The target is a type II secretion system F family protein from an Armatimonadota bacterium, or possibly one domain of it. Its site is mostly helical, mixing charged side chains with small and hydrophobic ones.

Target sequence: MTVSPTELDDFTRAFSSRVDSGESLTAVLGTLATTATNPTLSQAAADLVNDLRGGATLSQGMAKHPSVFDDEYRTVIRRGEATGRLDDALRILA

The binder is an antibody Fv, numbered sequentially along each chain, and starts as: VH: EVKLVESGGGLVKPGGSLKLSCAASGFTISKDFISWVRQTPEKRLEWVATIQEEGESIYSLDSVKGRFTFFRDNARNTLYLQMSSLRSEDTAMYFCSRYDSSSGDDYWGQGTLVTVSS VL: DVLMTQTPLSLPVGLGDQASISCRSSQSGSDILSRLFMEWYLQKPGQSPKLLIYKASDRFSGVPDRFSGSGSGTDFTLKISRVEAEDLGVYYCFQADDDQNTFGGGTKLEIK

Backbone model:
Amino acid sequence: MTVSPTELDDFTRAFSSRVDSGESLTAVLGTLATTATNPTLSQAAADLVNDLRGGATLSQGMAKHPSVFDDEYRTVIRRGEATGRLDDALRILA
Amino acid sequence: EVKLVESGGGLVKPGGSLKLSCAASGFTISKDFISWVRQTPEKRLEWVATIQEEGESIYSLDSVKGRFTFFRDNARNTLYLQMSSLRSEDTAMYFCSRYDSSSGDDYWGQGTLVTVSS
Amino acid sequence: DVLMTQTPLSLPVGLGDQASISCRSSQSGSDILSRLFMEWYLQKPGQSPKLLIYKASDRFSGVPDRFSGSGSGTDFTLKISRVEAEDLGVYYCFQADDDQNTFGGGTKLEIK
């Protein structure tokens, strides 16, 4: 099932908001996996939790879902990770 | 009060090893990105590494890859930097830092001096 | 590889003067990416560096409004409208681009 731009925007805003509140990445993504209505997006979020627990970076995990997170999205995430500015990265993508 | 305190610096010969500590208080280190930045004797700044909340290093300077490893001790609220195969170019003051723009946090420790001299 | 060139290397000023520091990146990304991870730091004598400006133009928490950042693409500027004694130290620009985190060489702001 295709993820619409609106569905990705809503996901990204929720992601950004919860990261800003101080929740861990795996906790935030776990919640997003249960609350996302699009099954493709829900499954992508669940896969990201497993990738992070396995030692992958967020951008590495997102690369496994290119139909959801395109190259531009992943570039912003990768640079935010490299500088510890993931909160800023998510805000700009939202 | 949020604080970061680096320790473990010292004088070491080339090829030697040191373990640096970044001890945190006032926040839980396991939930934050922590960075290492070093300042050379020439006062240049270099971004050495950024460490993910629950994982391993996300970014590290190419010249330290394979020689510097990072790990957390959540029970002690401390991040460690294990340095090996040290070179004279690694001589610097090593700072750890924490960033969170939503809480207005830009905290740096005082630094710990590493001198690599033959 | 990214090279961040700061000018001037040393900037003597009188108290109350305006100061302007330039930073040029050797590589250009999109305007959004070049600005998003563009920062300015101040290291006062005997202290660790502290963030002043992030996202090219946003003042970080607690930074006085006499500090302003501007620029896009490859050229960025930090201005201090009225220099105070507490502003003395070394200023560094910083950019994360193309998987490299790079500081400029620094500009020492000092009283003439």

All structures are computed, and each effect described comes from a prediction of the interface, not from measurement. Every round modifies the incumbent, the best design so far, and is compared with it.

In round 1, heavy-chain Tyr99Trp + light-chain Leu33Asp is expected to reduce affinity. Tyr99, in CDR-H3, lies against target Arg85 and Asp88 and hydrogen-bonds to the latter. Tryptophan, lacking the hydroxyl, retains only the Arg85 contact. In CDR-L1, Asp33 turns a glancing contact with target Arg79 into a salt bridge, but this apparently does not compensate. The starting design stays.

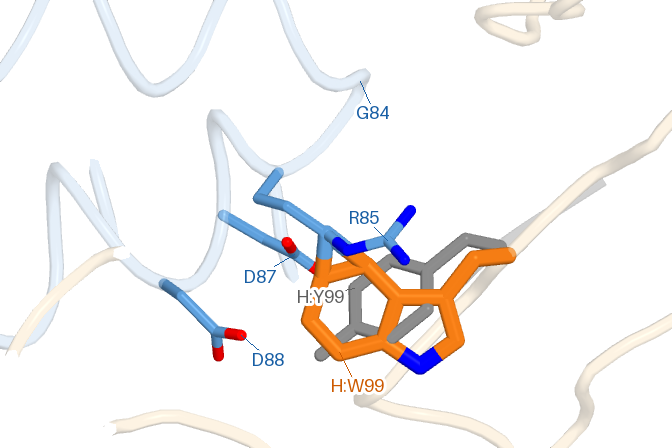
Heavy-chain Tyr99Trp beside target Arg85 and Asp88, with the old side chain gray, the new one orange and target residues blue. Dashes in these pictures mark polar contacts in a single prediction; the text counts only contacts that most of the models share.

Round 2 tries heavy-chain Tyr99Lys + light-chain Asp99Pro, which is expected to reduce affinity sharply. The variant cannot be placed reliably on the target, so its contacts are unknown. It gives up both the tyrosine ring and the CDR-L3 aspartate that pairs with target Arg78, and proline may also distort that loop.

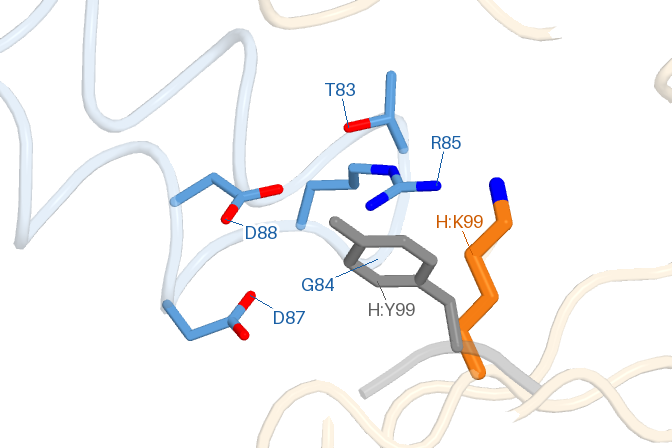
Heavy-chain Tyr99Lys with target Arg85, Asp87 and Asp88.

Heavy-chain Phe33Trp + light-chain Leu33Gln, in round 3, is expected to reduce affinity greatly. The larger CDR-H1 ring keeps phenylalanine's contacts with target Gly84 and Leu86 and adds Glu81. The glutamine, like the leucine before it, only brushes the target near Thr75 and Arg79. These contacts do not account for the loss.

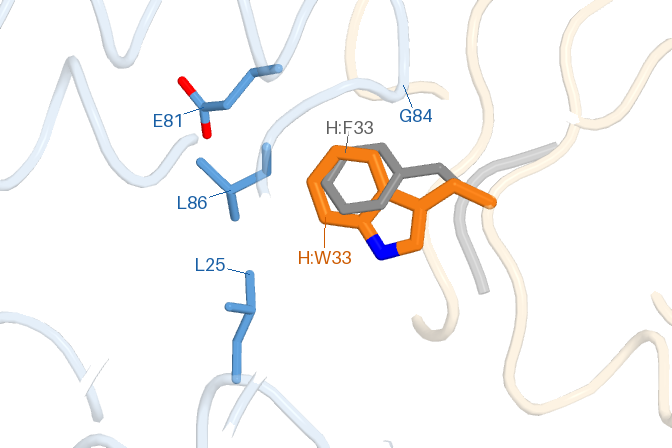
Heavy-chain Phe33Trp with target Glu81, Gly84 and Leu86.

Round 4 brings light-chain Ile32Thr + Asp99Ser, a pair expected to enhance affinity. Ile32, in CDR-L1, grazes target Ile92, and Asp99 forms a salt bridge with target Arg78, whereas neither replacement makes a lasting contact. The gain has no evident source in these contacts, though it suggests that this salt bridge is dispensable. Both swaps enter the incumbent.

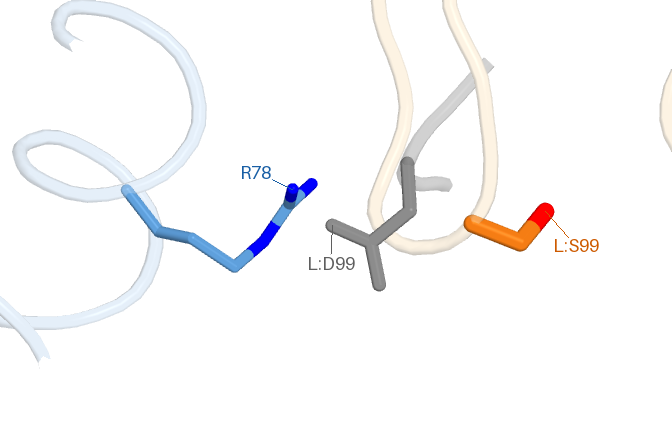
Light-chain Asp99Ser with target Arg78.

With light-chain Ala96Tyr + Ser99Arg, round 5 is expected to reduce affinity substantially. Ala96, in CDR-L3, lightly meets target Arg79 and Thr83; tyrosine presses against both and against Ala82. Arg99 stays as unengaged as the serine. Meanwhile, heavy-chain Ser101 loses its hydrogen bond to target Asp88. The bulky ring may shift the fit, or the added positive charge may suit the nearby target arginines poorly.

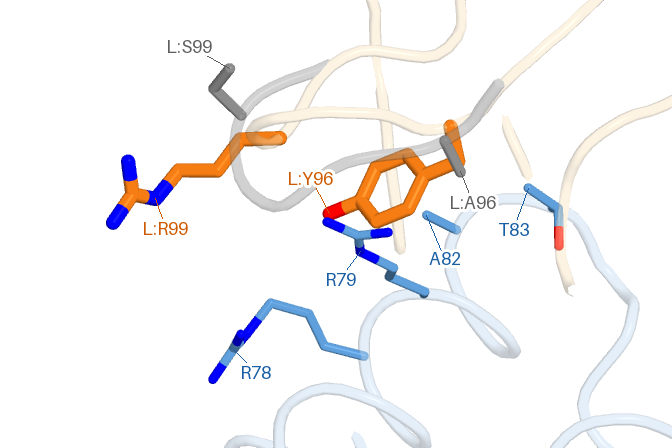
Light-chain Ala96Tyr + Ser99Arg with target Arg78, Arg79, Ala82 and Thr83.

Round 6 introduces heavy-chain Glu53Asp + light-chain Asp98Asn, and these swaps are expected to reduce affinity markedly. Glu53, in CDR-H2, rests on target Ser24 and hydrogen-bonds to the Leu25 backbone, both of which the shorter aspartate scarcely reaches. In CDR-L3, the incumbent's Asp98 forms salt bridges with target Arg78 and Arg79, which neutral asparagine replaces with hydrogen bonds. Light-chain Leu33 and Phe37 also lose packing on target Thr75 and Arg85, respectively. Lost reach and lost charge are both plausible causes.

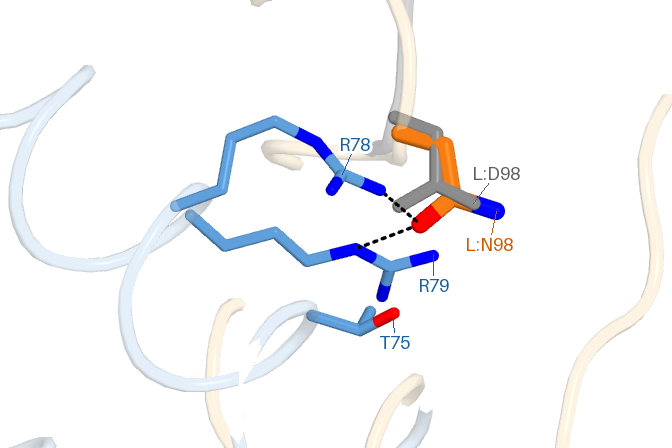
Light-chain Asp98Asn with target Thr75, Arg78 and Arg79.

In round 7, light-chain Gln27Tyr + Ser99Gln is expected to reduce affinity. Gln27, in CDR-L1, only skims target Arg79, while tyrosine both packs against it and hydrogen-bonds to it. Position 99 remains unengaged. Light-chain Leu33, however, comes away from target Thr75, so the new contact may come at the expense of the loop's existing fit.

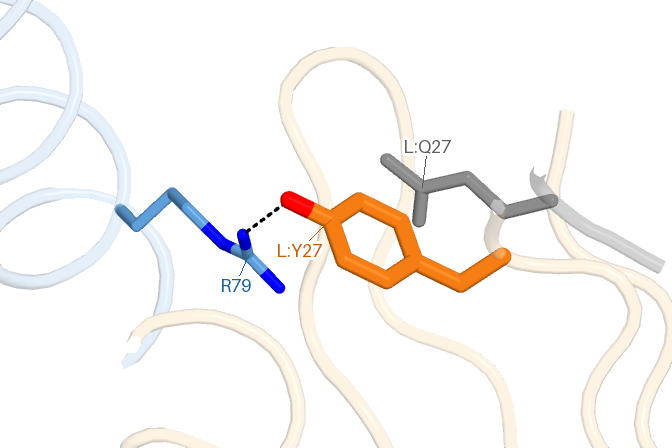
Light-chain Gln27Tyr with target Arg79.

Round 8 pairs heavy-chain Tyr99Trp + light-chain Leu36Ile and is expected to reduce affinity considerably. Tryptophan again keeps target Arg85 but loses Asp88, while CDR-L1 position 36 contacts target Ile92 with either side chain. Light-chain Ala96 gains a backbone hydrogen bond to target Arg79, but heavy-chain Ser101 loses one to Asp87, and light-chain Phe37 and Tyr54 part from target Arg85 and Asp88. The echo of round 1 points toward the tryptophan.

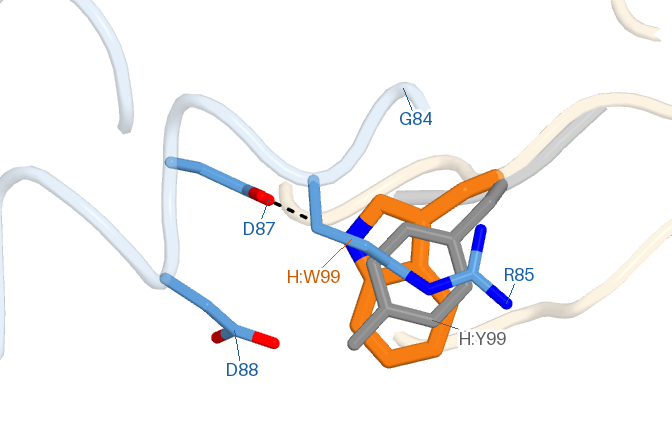
Heavy-chain Tyr99Trp with target Gly84, Arg85, Asp87 and Asp88.

Light-chain Leu36Pro + Asn101Asp, the round 9 variant, is expected to reduce affinity severely, and no dependable binding arrangement emerges. In the incumbent, Leu36 covers target Ile92, and Asn101 in CDR-L3 hydrogen-bonds to the backbone of target Ala82. Aspartate could not donate a hydrogen bond to a backbone carbonyl, and proline could reshape CDR-L1. Either might be responsible.

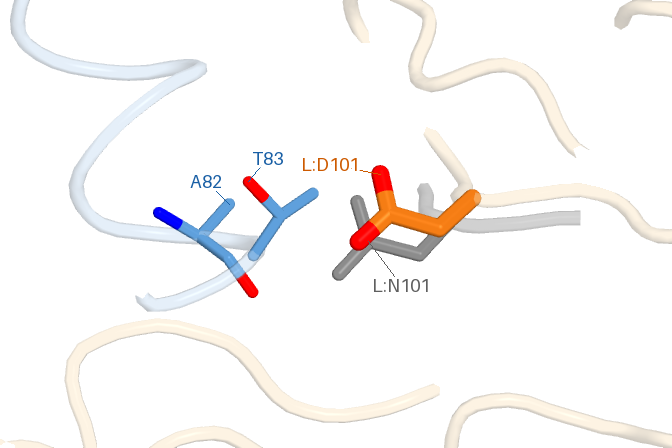
Light-chain Asn101Asp with target Ala82 and Thr83.

For round 10, heavy-chain Lys31Asn + light-chain Leu36Ile is expected to enhance affinity. Lys31, in CDR-H1, has no persistent contact, whereas asparagine just reaches target Gly22 and Ser24. Ile36 preserves the hydrophobic contact with target Ile92. These small changes do not reveal which swap helps, but they strengthen the suspicion that tryptophan causes the round 8 loss. This variant becomes the incumbent.

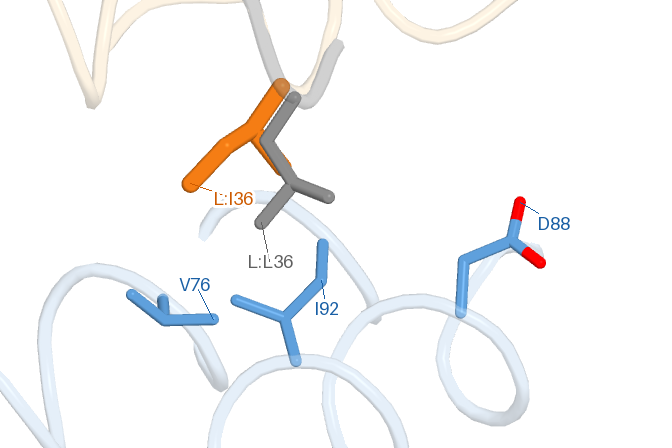
Light-chain Leu36Ile with target Val76, Asp88 and Ile92.

Round 11 makes heavy-chain Gly55Asn + light-chain Thr32Phe, which is expected to enhance affinity. CDR-H2 position 55 has no stable contact before or after. Phe32, unlike the threonine, settles against target Glu72, Val76 and Ile92. Light-chain Ile36 now also meets Val76, light-chain Leu33 gains a backbone hydrogen bond to target Arg79, and heavy-chain Gln52 packs against target Leu25. An aromatic ring covering a largely hydrophobic patch is the likeliest explanation, although it is not tested alone. Both swaps carry forward.

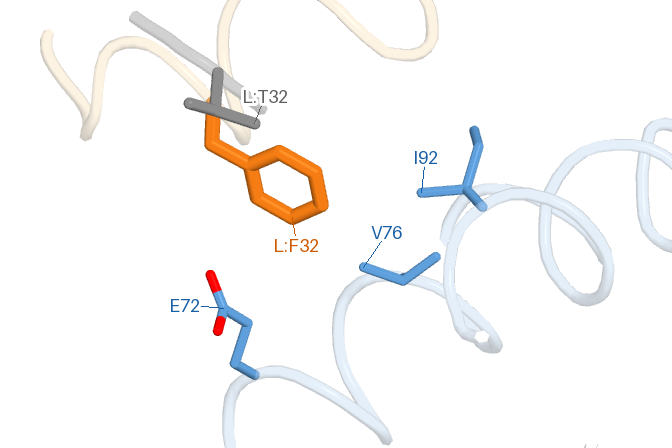
Light-chain Thr32Phe with target Glu72, Val76 and Ile92.

Heavy-chain Tyr99Ser + light-chain Ala96Gly, in round 12, is expected to reduce affinity steeply, leaving the position of the Fv uncertain. The incumbent's Tyr99 spans target Arg85, Asp87 and Asp88, and Ala96 lightly touches target Arg79 and Thr83. Serine keeps a hydroxyl but lacks the ring's reach and surface, which suggests that a hydroxyl alone is insufficient. The glycine may contribute too.

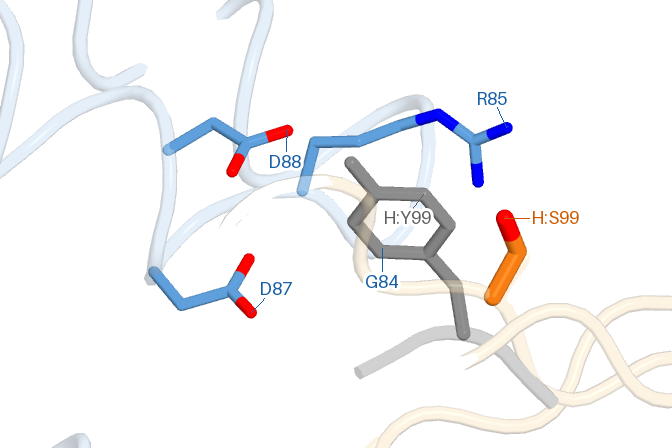
Heavy-chain Tyr99Ser, laid onto the earlier design's pose, with target Arg85, Asp87 and Asp88.

In round 13, light-chain Ala96Gly + Asp97Gly is expected to reduce affinity. Both original residues touch target Arg79 only lightly at this stage. Gly96 gains a backbone hydrogen bond to it, and Gly97 grazes it and Ala82. However, light-chain Phe32 leaves target Glu72 and Val76, and light-chain Leu33 loses its backbone bond to Arg79. Adjacent glycines may loosen CDR-L3 and unsettle neighboring CDR-L1.

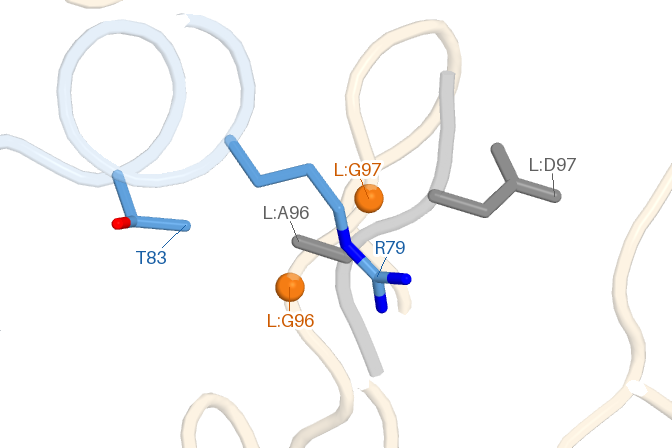
Light-chain Ala96Gly + Asp97Gly with target Arg79 and Thr83.

Round 14, light-chain Asp97Tyr + Asp98Gln, is expected to reduce affinity by a wide margin. Position 97 remains peripheral to target Arg79. Gln98 trades the salt bridges with target Arg78 and Arg79 for a backbone hydrogen bond to Arg79, and light-chain Phe32 and Leu33 lose the same contacts as in round 13. Together with round 6, this suggests that the arginine pair favors an acidic partner at position 98.

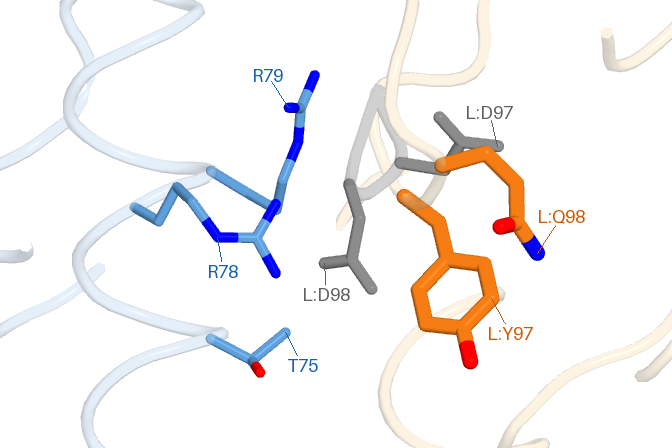
Light-chain Asp97Tyr + Asp98Gln with target Thr75, Arg78 and Arg79.

Heavy-chain Ser103Glu + light-chain Ala96Gly, in round 15, is expected to reduce affinity strongly. CDR-H3 position 103 has no steady contact in either form, and Gly96 skims target Arg79 and Thr83 as alanine does. The losses lie elsewhere: heavy-chain Tyr99 releases target Asp87, and light-chain Phe32 releases target Glu72 and Val76. An indirect effect on loop shape seems plausible.

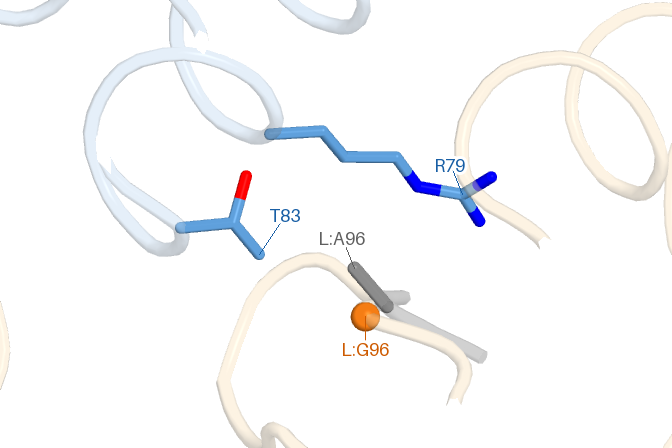
Light-chain Ala96Gly with target Arg79 and Thr83.

In round 16, heavy-chain Asp100Ile + light-chain Asn101Gly is expected to reduce affinity greatly. Isoleucine removes a like-charge approach between CDR-H3 and target Asp87 but hardly touches that residue. Glycine forfeits the hydrogen bond to the target Ala82 backbone and merely brushes Thr83. Light-chain Asp98 gains a backbone bond to target Arg78, but contacts with target Arg79, Asp87 and Asp88 are lost elsewhere. Any relief of repulsion appears to be outweighed, perhaps by losing the asparagine.

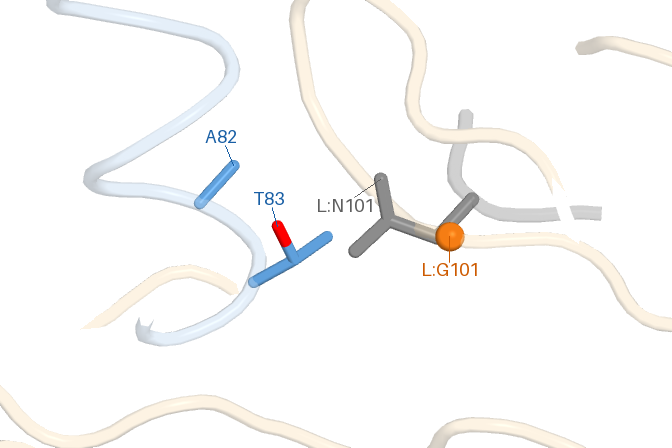
Light-chain Asn101Gly with target Ala82 and Thr83.

Round 17 tests heavy-chain Tyr59Leu + light-chain Phe37Ile, which is expected to reduce affinity sharply. CDR-H2 position 59 keeps its contact with target Ala82. Phe37, in CDR-L1, spreads across target Arg79, Gly80, Arg85 and Ala89, whereas isoleucine reaches only Arg79. Light-chain Asp98 gains packing on target Arg78, but light-chain Phe32 and Tyr54 lose target Val76 and Asp88. The broad, flat ring probably fits this surface better than a branched side chain.

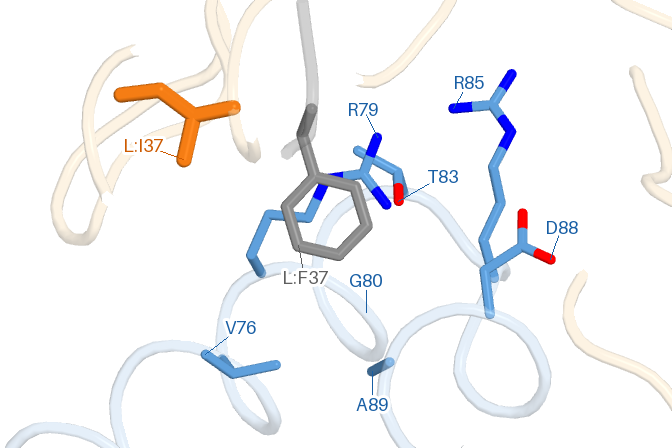
Light-chain Phe37Ile with target Arg79, Gly80, Arg85 and Ala89.

The best design is the round 11 incumbent, carrying heavy-chain Lys31Asn + Gly55Asn and light-chain Ile32Phe + Leu36Ile + Asp99Ser. Its interface is predicted with confidence, and it is expected to bind far better than the starting design.

Its sequence is: VH: EVKLVESGGGLVKPGGSLKLSCAASGFTISNDFISWVRQTPEKRLEWVATIQEENESIYSLDSVKGRFTFFRDNARNTLYLQMSSLRSEDTAMYFCSRYDSSSGDDYWGQGTLVTVSS VL: DVLMTQTPLSLPVGLGDQASISCRSSQSGSDFLSRIFMEWYLQKPGQSPKLLIYKASDRFSGVPDRFSGSGSGTDFTLKISRVEAEDLGVYYCFQADDSQNTFGGGTKLEIK

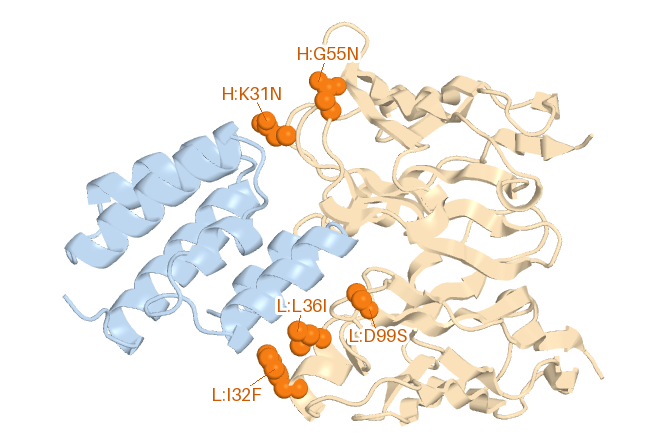
The whole final complex, with the target pale blue, the binder pale orange and side chains that differ from the start as orange spheres.

The predictions favor a binder that combines aromatic packing with well-placed polar groups along the target's Glu72 to Ile92 stretch, though paired swaps leave individual contributions uncertain. Target Val76 and Ile92 suit hydrophobic cover from light-chain Phe32 and Ile36, and the surface around Gly80 suits the ring of light-chain Phe37. Target Arg85, Asp87 and Asp88 favor heavy-chain Tyr99, supported by hydrogen bonds from heavy-chain Ser101 and by light-chain Glu39 and Tyr41 at Arg85. Target Arg78 and Arg79 favor an acid at light-chain 98, while light-chain 99 can be a small, neutral serine. The target Ala82 backbone pairs with light-chain Asn101 and heavy-chain Thr50, and Gly84 and Leu86 are covered by heavy-chain Phe33.

The predictions disfavor variants that replace heavy-chain Tyr99 or light-chain Phe37 or Asn101, neutralize light-chain Asp98, exchange light-chain Ala96 for glycine or tyrosine, or put proline in the contacting light-chain loops. An added contact is not enough in itself, especially when established contacts are lost alongside it.